# Building a minibinder against a bacterial ribosomal-protein acetyltransferase, one substitution at a time

The target here is [Ribosomal protein bS18]-alanine N-acetyltransferase from Pseudomonadota, the enzyme that acetylates the N-terminal alanine of ribosomal protein bS18. The binder is a 92-residue helical minibinder. All the structures and all the binding outcomes below were computed, not measured, so read each one as a prediction.

Target sequence: MKIRLGLARAAEVPKVAAMARSLVEHGLPHTWDEQRLSRCLANSDYVVLVARDGKRVAGFAVMEFLEHRAHLSLMAVDAAFQGHGVGRALLRWLEETARTAGTFLIHLEVRAGNVDARKFYERVGFIEAGRRRRYYAGGEDAVRMARNIAVA

Starting binder sequence: SSLNSNGKYLGMSDEEVSSIILRMIAILYRIIENGRDSELIEIVKRDIRKLLKAMPRKEFFRIFGEHLSKQKHINKRQQRRIVVLLRALISE

Here is the predicted structure of the unmutated complex.
Amino acid sequence: MKIRLGLARAAEVPKVAAMARSLVEHGLPHTWDEQRLSRCLANSDYVVLVARDGKRVAGFAVMEFLEHRAHLSLMAVDAAFQGHGVGRALLRWLEETARTAGTFLIHLEVRAGNVDARKFYERVGFIEAGRRRRYYAGGEDAVRMARNIAVA
Amino acid sequence: SSLNSNGKYLGMSDEEVSSIILRMIAILYRIIENGRDSELIEIVKRDIRKLLKAMPRKEFFRIFGEHLSKQKHINKRQQRRIVVLLRALISE
């Protein structure tokens, strides 16, 4: 397995959308469809990053750059590629890019009940920064997490 | 600020490094404003290879970001676009 990171290509949008539906939006409305992802590829305020093993998409992330912060909107790793550091590699690429461009605050939301994701983000340096009640369809809370990357 | 390794990166002076980085920024800026140009991209790719051979990756990004932040004619959104393009070219 040899993972290479790069910007998503238009041909990869259907696969990324399917992964978003099945891995991130299970039990929720499907809002990260092909049309939305295509618009992100065309919008320079978004980075759609993919991790590849040959022609296979192992994982992806979507980051929105705002004036003084970056929002990690979406990140998922294909089940066949989990446990191999793909999520950490995607995040490291995005953090280095943000830092180099002078953006030092990254934030995200995760379902309050997704303990594994919360532990993952804590291990890579995110801290809980708040909670948004009944954020998701069906009434589940979101935990807001943030990382200040100006300091090593 | 201070020089690295007495002003050298494997036989390159700080002035040589700065000159290459400023050229890279200028070319990348032209590409984001005017569209891809294969000759200009190849020049940037050669500069990337030269600098990454001469210094660690983290040091390259630190120096690049430092020079980029000083470019008064390049706004913050354009700076982000330049860095994203640079990162994409390194990944190719």
């Amino acid at each position: 397995m040899k993972i290479r990171l790069g910007l998503a290509r238009a041909a990869e949008v259907p696969k990324v959308a399917a992964m978003a539906r099945s891995l991130v939006e299970h039990g929720l409305p499907h809002t990260w469809d092909e049309q939305r992802l295509s618009r992100c590829l065309a919008n320079s305020d978004y980075v759609v990053l993919v991790a590849r093993d040959g022609k296979r998409v192992a994982g992806f992330a979507v980051m929105e750059f705002l004036e003084h912060r970056a929002h990690l909107s979406l990140m998922a790793v294909d089940a066949a590629f989990q446990g191999h550091g793909v999520g950490r590699a995607l995040l490291r690429w995005l953090e280095e890019t943000a830092r180099t461009a002078g953006t030092f605050l990254i934030h995200l939301e995760v379902r309050a009940g997704n303990v594994d994701a919360r532990k993952f983000y804590e291990r890579v340096g995110f801290i809980e920064a708040g909670r948004r009640r009944r954020y998701y369809a069906g009434g589940e809370d979101a935990v807001r997490m943030a990382r200040n990357i100006a300091v090593a | 600020s201070s020089l690295n390794s007495n002003g050298k990166y494997l036989g390159m002076s700080d002035e040589e490094v700065s000159s290459i980085i400023l050229r890279m920024i200028a070319i990348l800026y032209r590409i984001i404003e005017n569209g891809r140009d294969s000759e200009l991209i190849e020049i940037v790719k050669r500069d990337i290879r030269k600098l990454l051979k001469a210094m660690p990756r983290k040091e390259f990004f630190r120096i690049f970001g430092e020079h980029l932040s000083k470019q008064k004619h390049i706004n913050k959104r354009q700076q982000r676009r330049i860095v994203v393009l640079l990162r994409a070219l390194i990944s190719e």

The starting design leaned on the target mostly through its helix 4, with helix 3 helping at one edge. The target's side of the interface had three parts: a helix carrying W93, E96, T97, T100 and A101; strand residues L5, L7, V47 and F65; and a loop with N43, S44 and D45.

On the binder's helix 4, V84 and A88 sat against the greasy strand residues, with V84 on L7 and V47 and A88 on L7. V83 covered T97, T100 and A101. R77 and R80 both formed salt bridges with the target's D45, and R81 lay against S44. Further along, R87 reached W93, E96 and T97, while S91 hydrogen-bonded to W93 and to the backbone of L5. From helix 3, F61 rested on E96.

## V84A/R87Q

The first trial changed two neighbours on helix 4. V84 filled space against the target's L7 and V47. R87 lay on W93 and E96, made a salt bridge with E96, and hydrogen-bonded to T97 and to the backbone of W93.

Carrying V84A/R87Q, the binder was predicted to be weaker than the starting design, which therefore stayed the best design so far. A84 kept only marginal contact with V47, W93 and T97. Q87 still touched W93 and hydrogen-bonded to E96 and T97, but had no charge to pair with E96. Lost apolar bulk at 84 and the lost salt bridge at 87 are both plausible reasons, and this trial can't separate them.

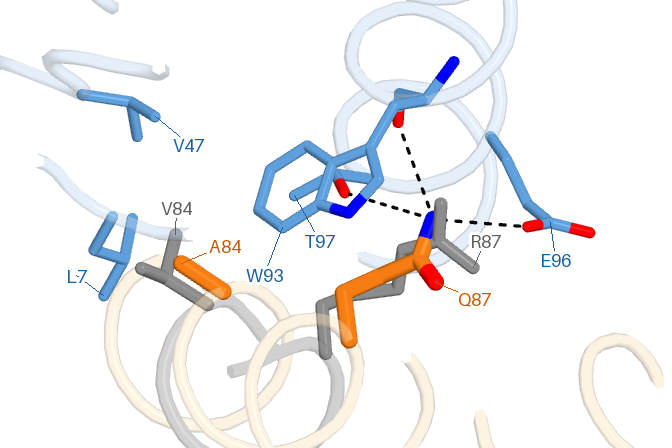
Close-up of V84A and R87Q, with the old side chains in gray, the new ones in orange and the target's L7, V47, W93, E96 and T97 in blue. Only one of the repeated predictions is pictured each time, with dashes for its possible hydrogen bonds; the text counts only contacts that most of the models share.

## R81L/A88G

Next, still on the starting design, came R81L and A88G. R81 lay against the target's S44, and A88 put its small methyl group against L7.

In the R81L/A88G variant, the interaction with the target was predicted to be weakened, and the starting design carried on. L81 still covered S44, while G88 only grazed L7 and W93. The binder's R80 also picked up a hydrogen bond to the backbone of S44. The thinner contact at L7 may have mattered, since glycine has no side chain to offer, but the two substitutions were tested together.

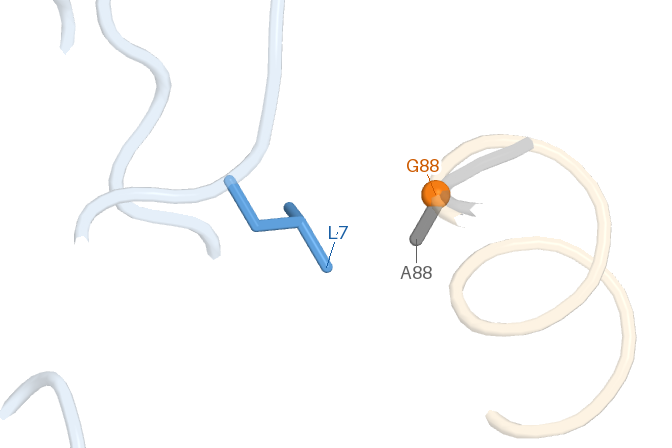
Close-up of A88G beside the target's L7.

## R87L

This trial took position 87 alone. R87 had the salt bridge with the target's E96, the hydrogen bonds to T97 and the W93 backbone, and broad contact across W93, E96 and T97. Leucine can make none of those polar interactions.

The R87L variant was predicted to engage the target more strongly than the starting design did, so it became the best design so far. L87 lay against W93 and E96, and the binder's F61 now reached T100 as well. A likely reason is that an apolar side chain suits the aromatic face of W93, enough to outweigh the lost polar contacts.

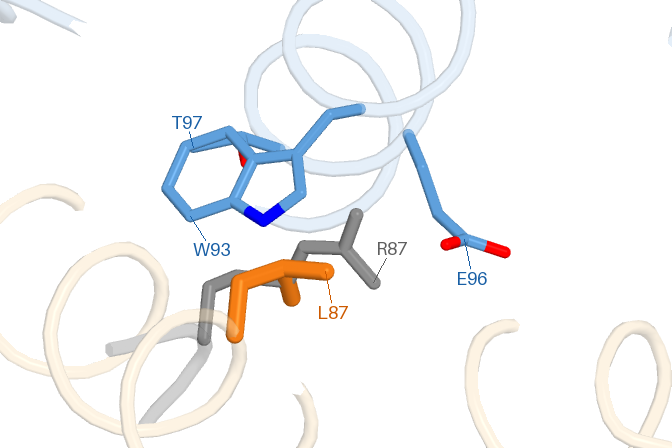
Close-up of R87L with the target's W93, E96 and T97.

## R57N/F64M

Attention moved to helix 3. In the best design so far, R57 formed a salt bridge with the target's E96, and F64 made only slight contact with T100.

With R57N/F64M applied, binding was predicted to be maintained at about the same level. That was no reason to switch, so the R87L design was kept. N57 had no steady contact with the target, M64 now sat against T100, and F61 lost its own contact with T100. The losses and the gain may have roughly cancelled.

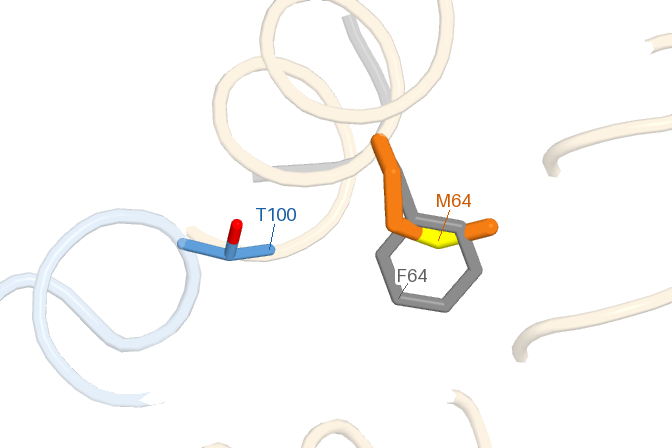
Close-up of F64M next to the target's T100.

## R46K/R81M

R46, on helix 2, had no steady contact with the target. R81 lay against S44.

Carrying R46K/R81M, the binder was predicted to be no different from the best design so far, which was retained. K46 also stayed clear of the target, and M81 covered S44 much as the arginine had. The unchanged contacts fit the unchanged prediction: S44 seems not to need a charged partner at 81.

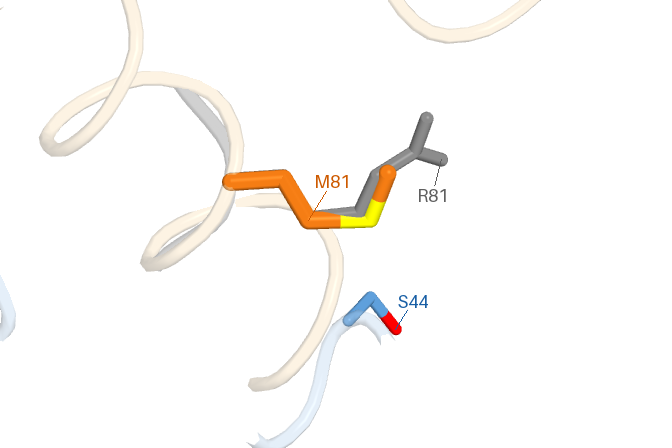
Close-up of R81M beside the target's S44.

## F61R/R81S

F61 rested on the target's E96 and T100, and R81 on S44. An arginine at 61 could, on paper, pair with E96.

In the F61R/R81S variant, the interaction with the target was predicted to be much weakened, and the best design so far stood. R61 did form the salt bridge with E96, but it also came close to the target's R99, a like charge. S81 hardly reached S44. There were gains elsewhere: R77 hydrogen-bonded to N43, L87 touched T97, and the backbone of the binder's E92 hydrogen-bonded to R4. Losing the aromatic ring and crowding R99 are plausible costs, though R81S may have contributed.

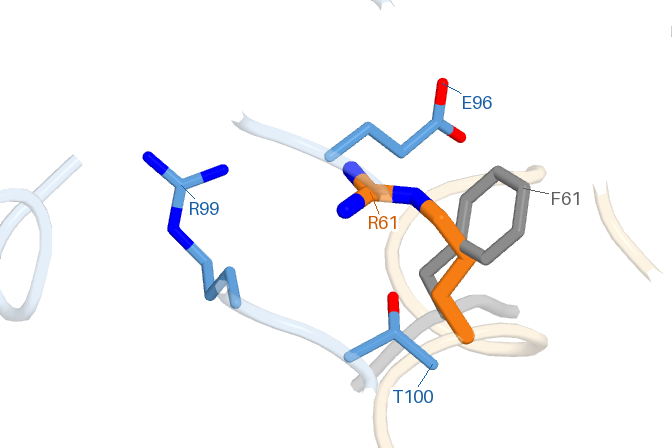
Close-up of F61R with the target's E96, R99 and T100.

## K76R/S91D

These two substitutions sat towards opposite ends of the helix 4 contact surface. K76 hydrogen-bonded to the backbone of the target's A101, and S91 hydrogen-bonded to W93.

The K76R/S91D variant was predicted to engage the target far less strongly than the best design so far, which was not replaced. R76 hydrogen-bonded to T103 instead, and D91 kept the bond to W93. L87 gained contact with T97, while R80 lost A101. These modest changes don't explain so large a drop, nor do they show which substitution caused it.

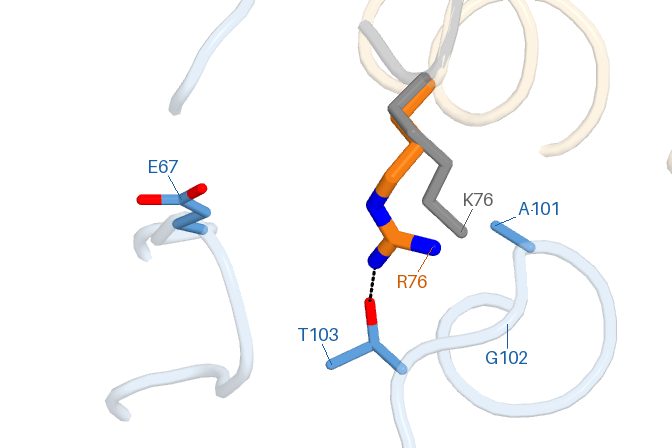
Close-up of K76R with the target's E67, A101, G102 and T103.

## S91I

Here position 91 was changed alone. S91 gave a single hydrogen bond to the target's W93, with the apolar L5 close by.

With S91I applied, binding was predicted to be greatly reduced, and the best design so far was unchanged. I91 did cover both L5 and W93, and L87 reached T97. Against that, the hydrogen bond to W93 was gone, R57 lost its salt bridge with E96, and F61 lost T100. Probably the bulkier side chain fit poorly here, at the expense of contacts on helix 3.

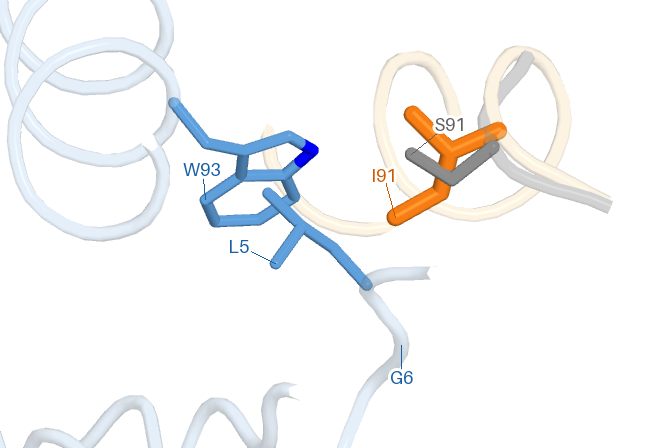
Close-up of S91I with the target's L5, G6 and W93.

## F61E

F61 came up again, this time alone. Its ring lay on the target's E96 and T100, and the replacement carried a negative charge.

Carrying F61E, the binder was predicted to be much weaker than the best design so far, which remained in place. The model could not settle on a reliable placement for this variant, so no new contacts can be described. Putting a second negative charge near E96 is a likely reason, along with the loss of the ring.

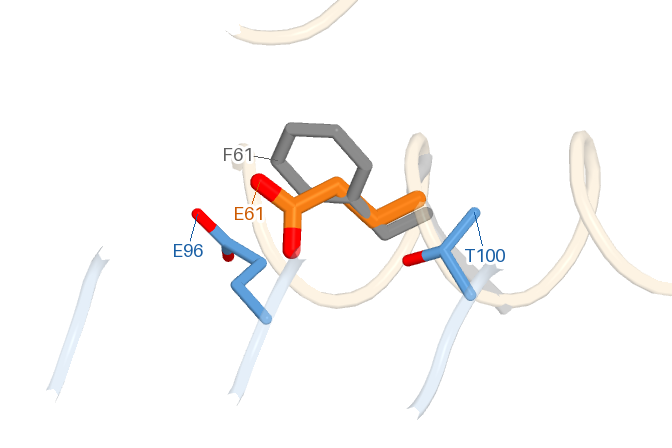
Close-up of F61E, laid onto the earlier design's pose, with the target's E96 and T100.

## L87I

Leucine and isoleucine have the same atoms in a different arrangement. L87 lay against the target's W93 and E96.

In the L87I variant, the interaction with the target was predicted to be weakened, so L87 stayed. I87 touched W93, E96 and also T97, which is, if anything, more contact than before. The contacts don't explain the result. It may come down to side-chain shape, which a list of neighbours doesn't capture.

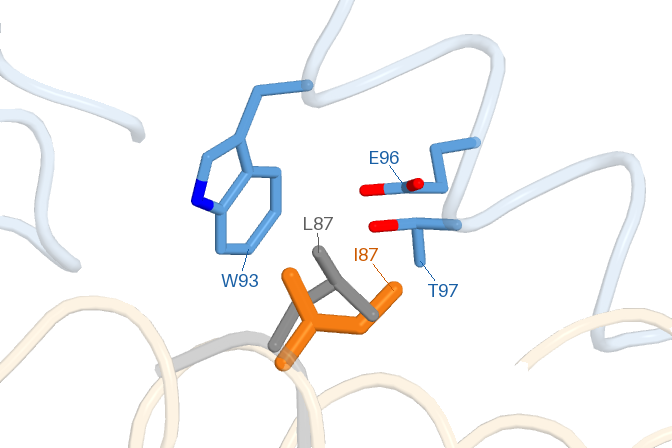
Close-up of L87I with the target's W93, E96 and T97.

## F61T/S91F

This trial removed an aromatic residue from helix 3 and added one to helix 4. F61 contacted the target's E96 and T100, and S91 hydrogen-bonded to W93.

The F61T/S91F variant was predicted to engage the target far less strongly than the best design so far, which was carried forward again. T61 kept T100 but not E96. F91 lay against W93 without the hydrogen bond. L87 gained T97, and R80 lost A101. Less coverage at 61 and too much bulk at 91 both fit the result, but their shares can't be divided.

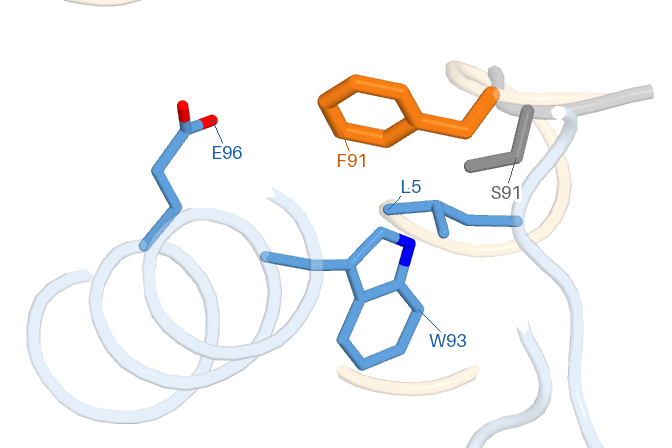
Close-up of S91F with the target's L5, W93 and E96.

## A88G

A88G had already appeared alongside R81L. Now it was tried alone, on the design carrying L87. A88 sat against the target's L7.

With A88G applied, binding was predicted to be greatly reduced, and the best design so far kept its alanine. G88 lost L7 and had only a faint contact with W93. The missing methyl group is a likely reason, and glycine also tends to loosen a helix.

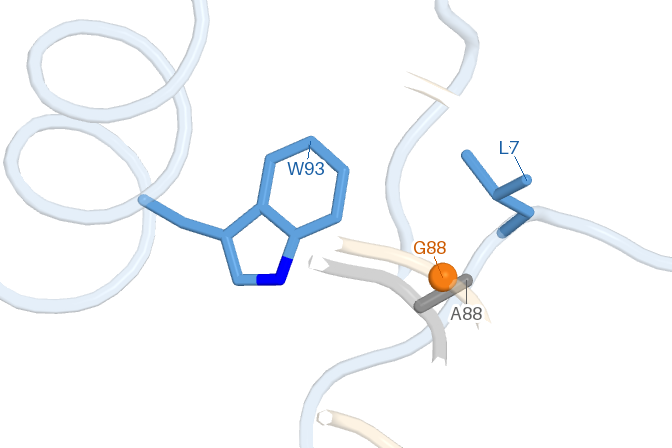
Close-up of A88G with the target's L7 and W93.

## R81M/L87N

R81 contacted the target's S44, and L87 lay on W93 and E96. The substitution at 87 swapped an apolar side chain for a short polar one.

Carrying R81M/L87N, the binder was predicted to be stronger than the best design so far, and it took over that role. M81 still covered S44. N87 kept W93 and added hydrogen bonds to E96 and T97. Those bonds are a plausible reason, especially as R81M had made no clear difference when paired with R46K, but L87N was not tested alone.

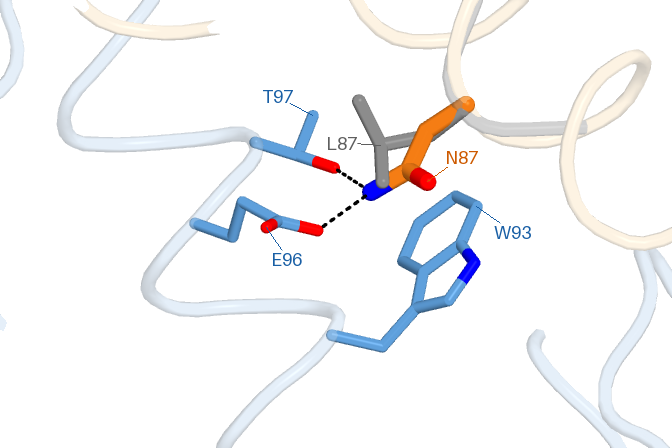
Close-up of L87N with the target's W93, E96 and T97.

## R77S/S91R

On the new best design, R77 made a salt bridge with the target's D45 and a hydrogen bond to S44. S91 hydrogen-bonded to W93.

In the R77S/S91R variant, the interaction with the target was predicted to be much weakened, and the R81M/L87N design was kept. S77 was left with only slight contact with S44 and D45. R91 lay against L5 and W93 but lost the hydrogen bond. Losing the charge pair with D45 and placing a large charged residue at 91 could each have hurt.

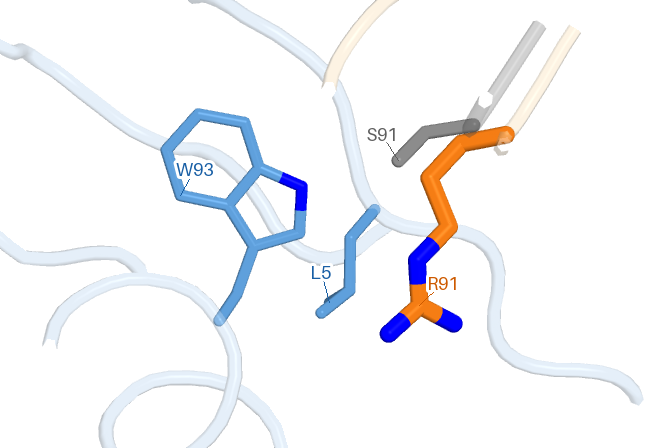
Close-up of S91R with the target's L5 and W93.

## R80Y

R80 did several jobs: a salt bridge with the target's D45, a hydrogen bond to the backbone of S44, and contact with F65 and A101. Tyrosine gives up the charge for an aromatic ring.

The R80Y variant was predicted to engage the target about as strongly as the best design so far, which was kept. Y80 lost the polar contacts but covered V47, F65 and A101, and K76 hydrogen-bonded to the backbone of A101. The extra apolar contact probably made up for the lost charge pair.

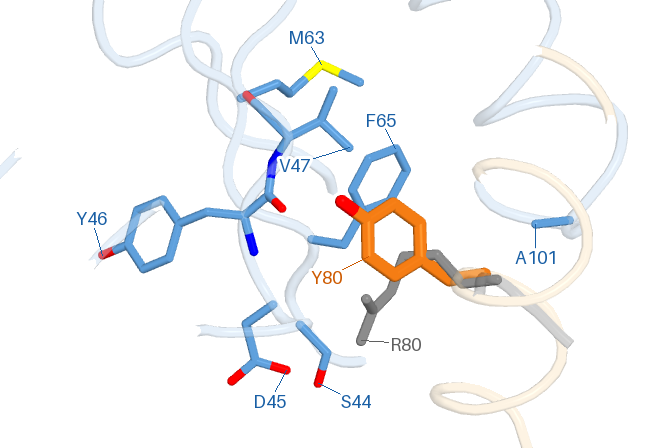
Close-up of R80Y with the target's S44, D45, Y46, V47, M63, F65 and A101.

## V84K

V84 sat against the target's L7 and V47. Lysine is longer and charged.

With V84K applied, binding was predicted to be greatly reduced, so the valine stayed. K84 still touched L7 and V47 and even hydrogen-bonded to the backbone of Y46, while R80 lost its hydrogen bond to the backbone of S44. The likely reason is the cost of placing a charge among apolar residues.

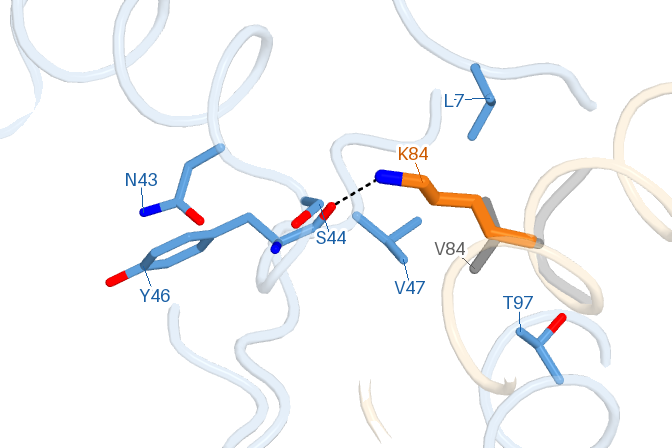
Close-up of V84K with the target's L7, N43, S44, Y46, V47 and T97.

## R77K/Q79L

R77 held the target's D45 and S44, and Q79 made slight contact with A101.

Carrying R77K/Q79L, the binder was predicted to be no different from the best design so far, which was left as it was. K77 kept both the salt bridge with D45 and the hydrogen bond to S44, and L79 lay against A101. Keeping the positive charge at 77 fits the steady result.

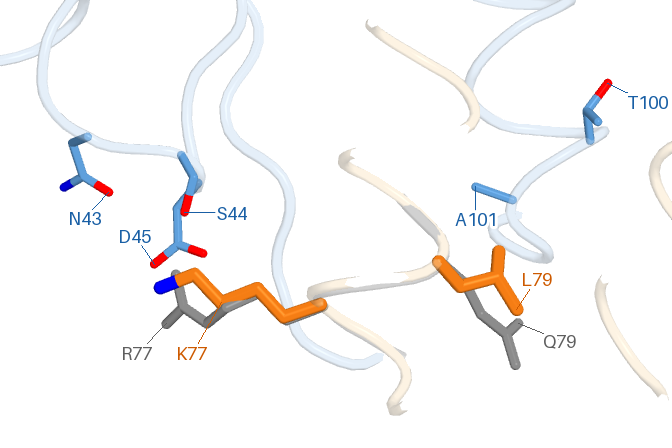
Close-up of R77K and Q79L with the target's N43, S44, D45, T100 and A101.

## The design that came out on top

The overall best was the design with R81M and R87N relative to the start, reached by way of L87. It was predicted to bind far more strongly than the starting design, with a confidently modelled interface.

Final binder sequence: SSLNSNGKYLGMSDEEVSSIILRMIAILYRIIENGRDSELIEIVKRDIRKLLKAMPRKEFFRIFGEHLSKQKHINKRQQRMIVVLLNALISE

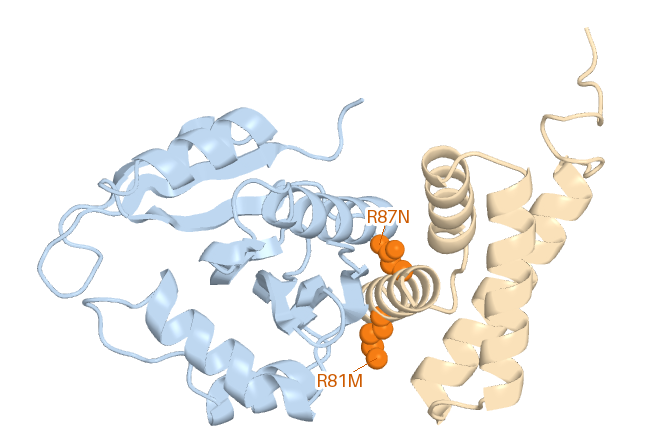
The whole final complex, with the target in pale blue, the binder in pale orange and the side chains that differ from the start as orange spheres.

## What this target wants from a binder

The predictions favor a helix whose middle is small and apolar where it meets the target's L7 and V47. Valine at 84 and alanine at 88 filled that role. A lysine at 84 or a glycine at 88 was costly on its own, and V84A came out worse alongside R87Q.

Next to W93, E96 and T97, position 87 rewards a careful fit. Leucine was predicted to beat arginine, isoleucine fell behind leucine, and asparagine looked best, though it arrived together with R81M. Glutamine did poorly only in company with V84A, so it remains an open question.

Position 91, near L5 and W93, favors the small, polar serine. Isoleucine failed clearly alone. Aspartate, phenylalanine and arginine also went with large losses, but each had a partner substitution.

On helix 3, the predictions favor an aromatic residue at 61, against E96 and T100. Glutamate there was strongly disfavored, and arginine and threonine fared badly in pairs.

Near D45 and S44, a positive charge at 77 looks worth keeping: lysine served as well as arginine in its pair, while serine was part of a much weaker one. Position 80 is more forgiving, since tyrosine matched arginine, and 81 seems to accept methionine over S44. Above all, avoid charge against the L7 and V47 patch, negative charge near E96, and bulk at 91.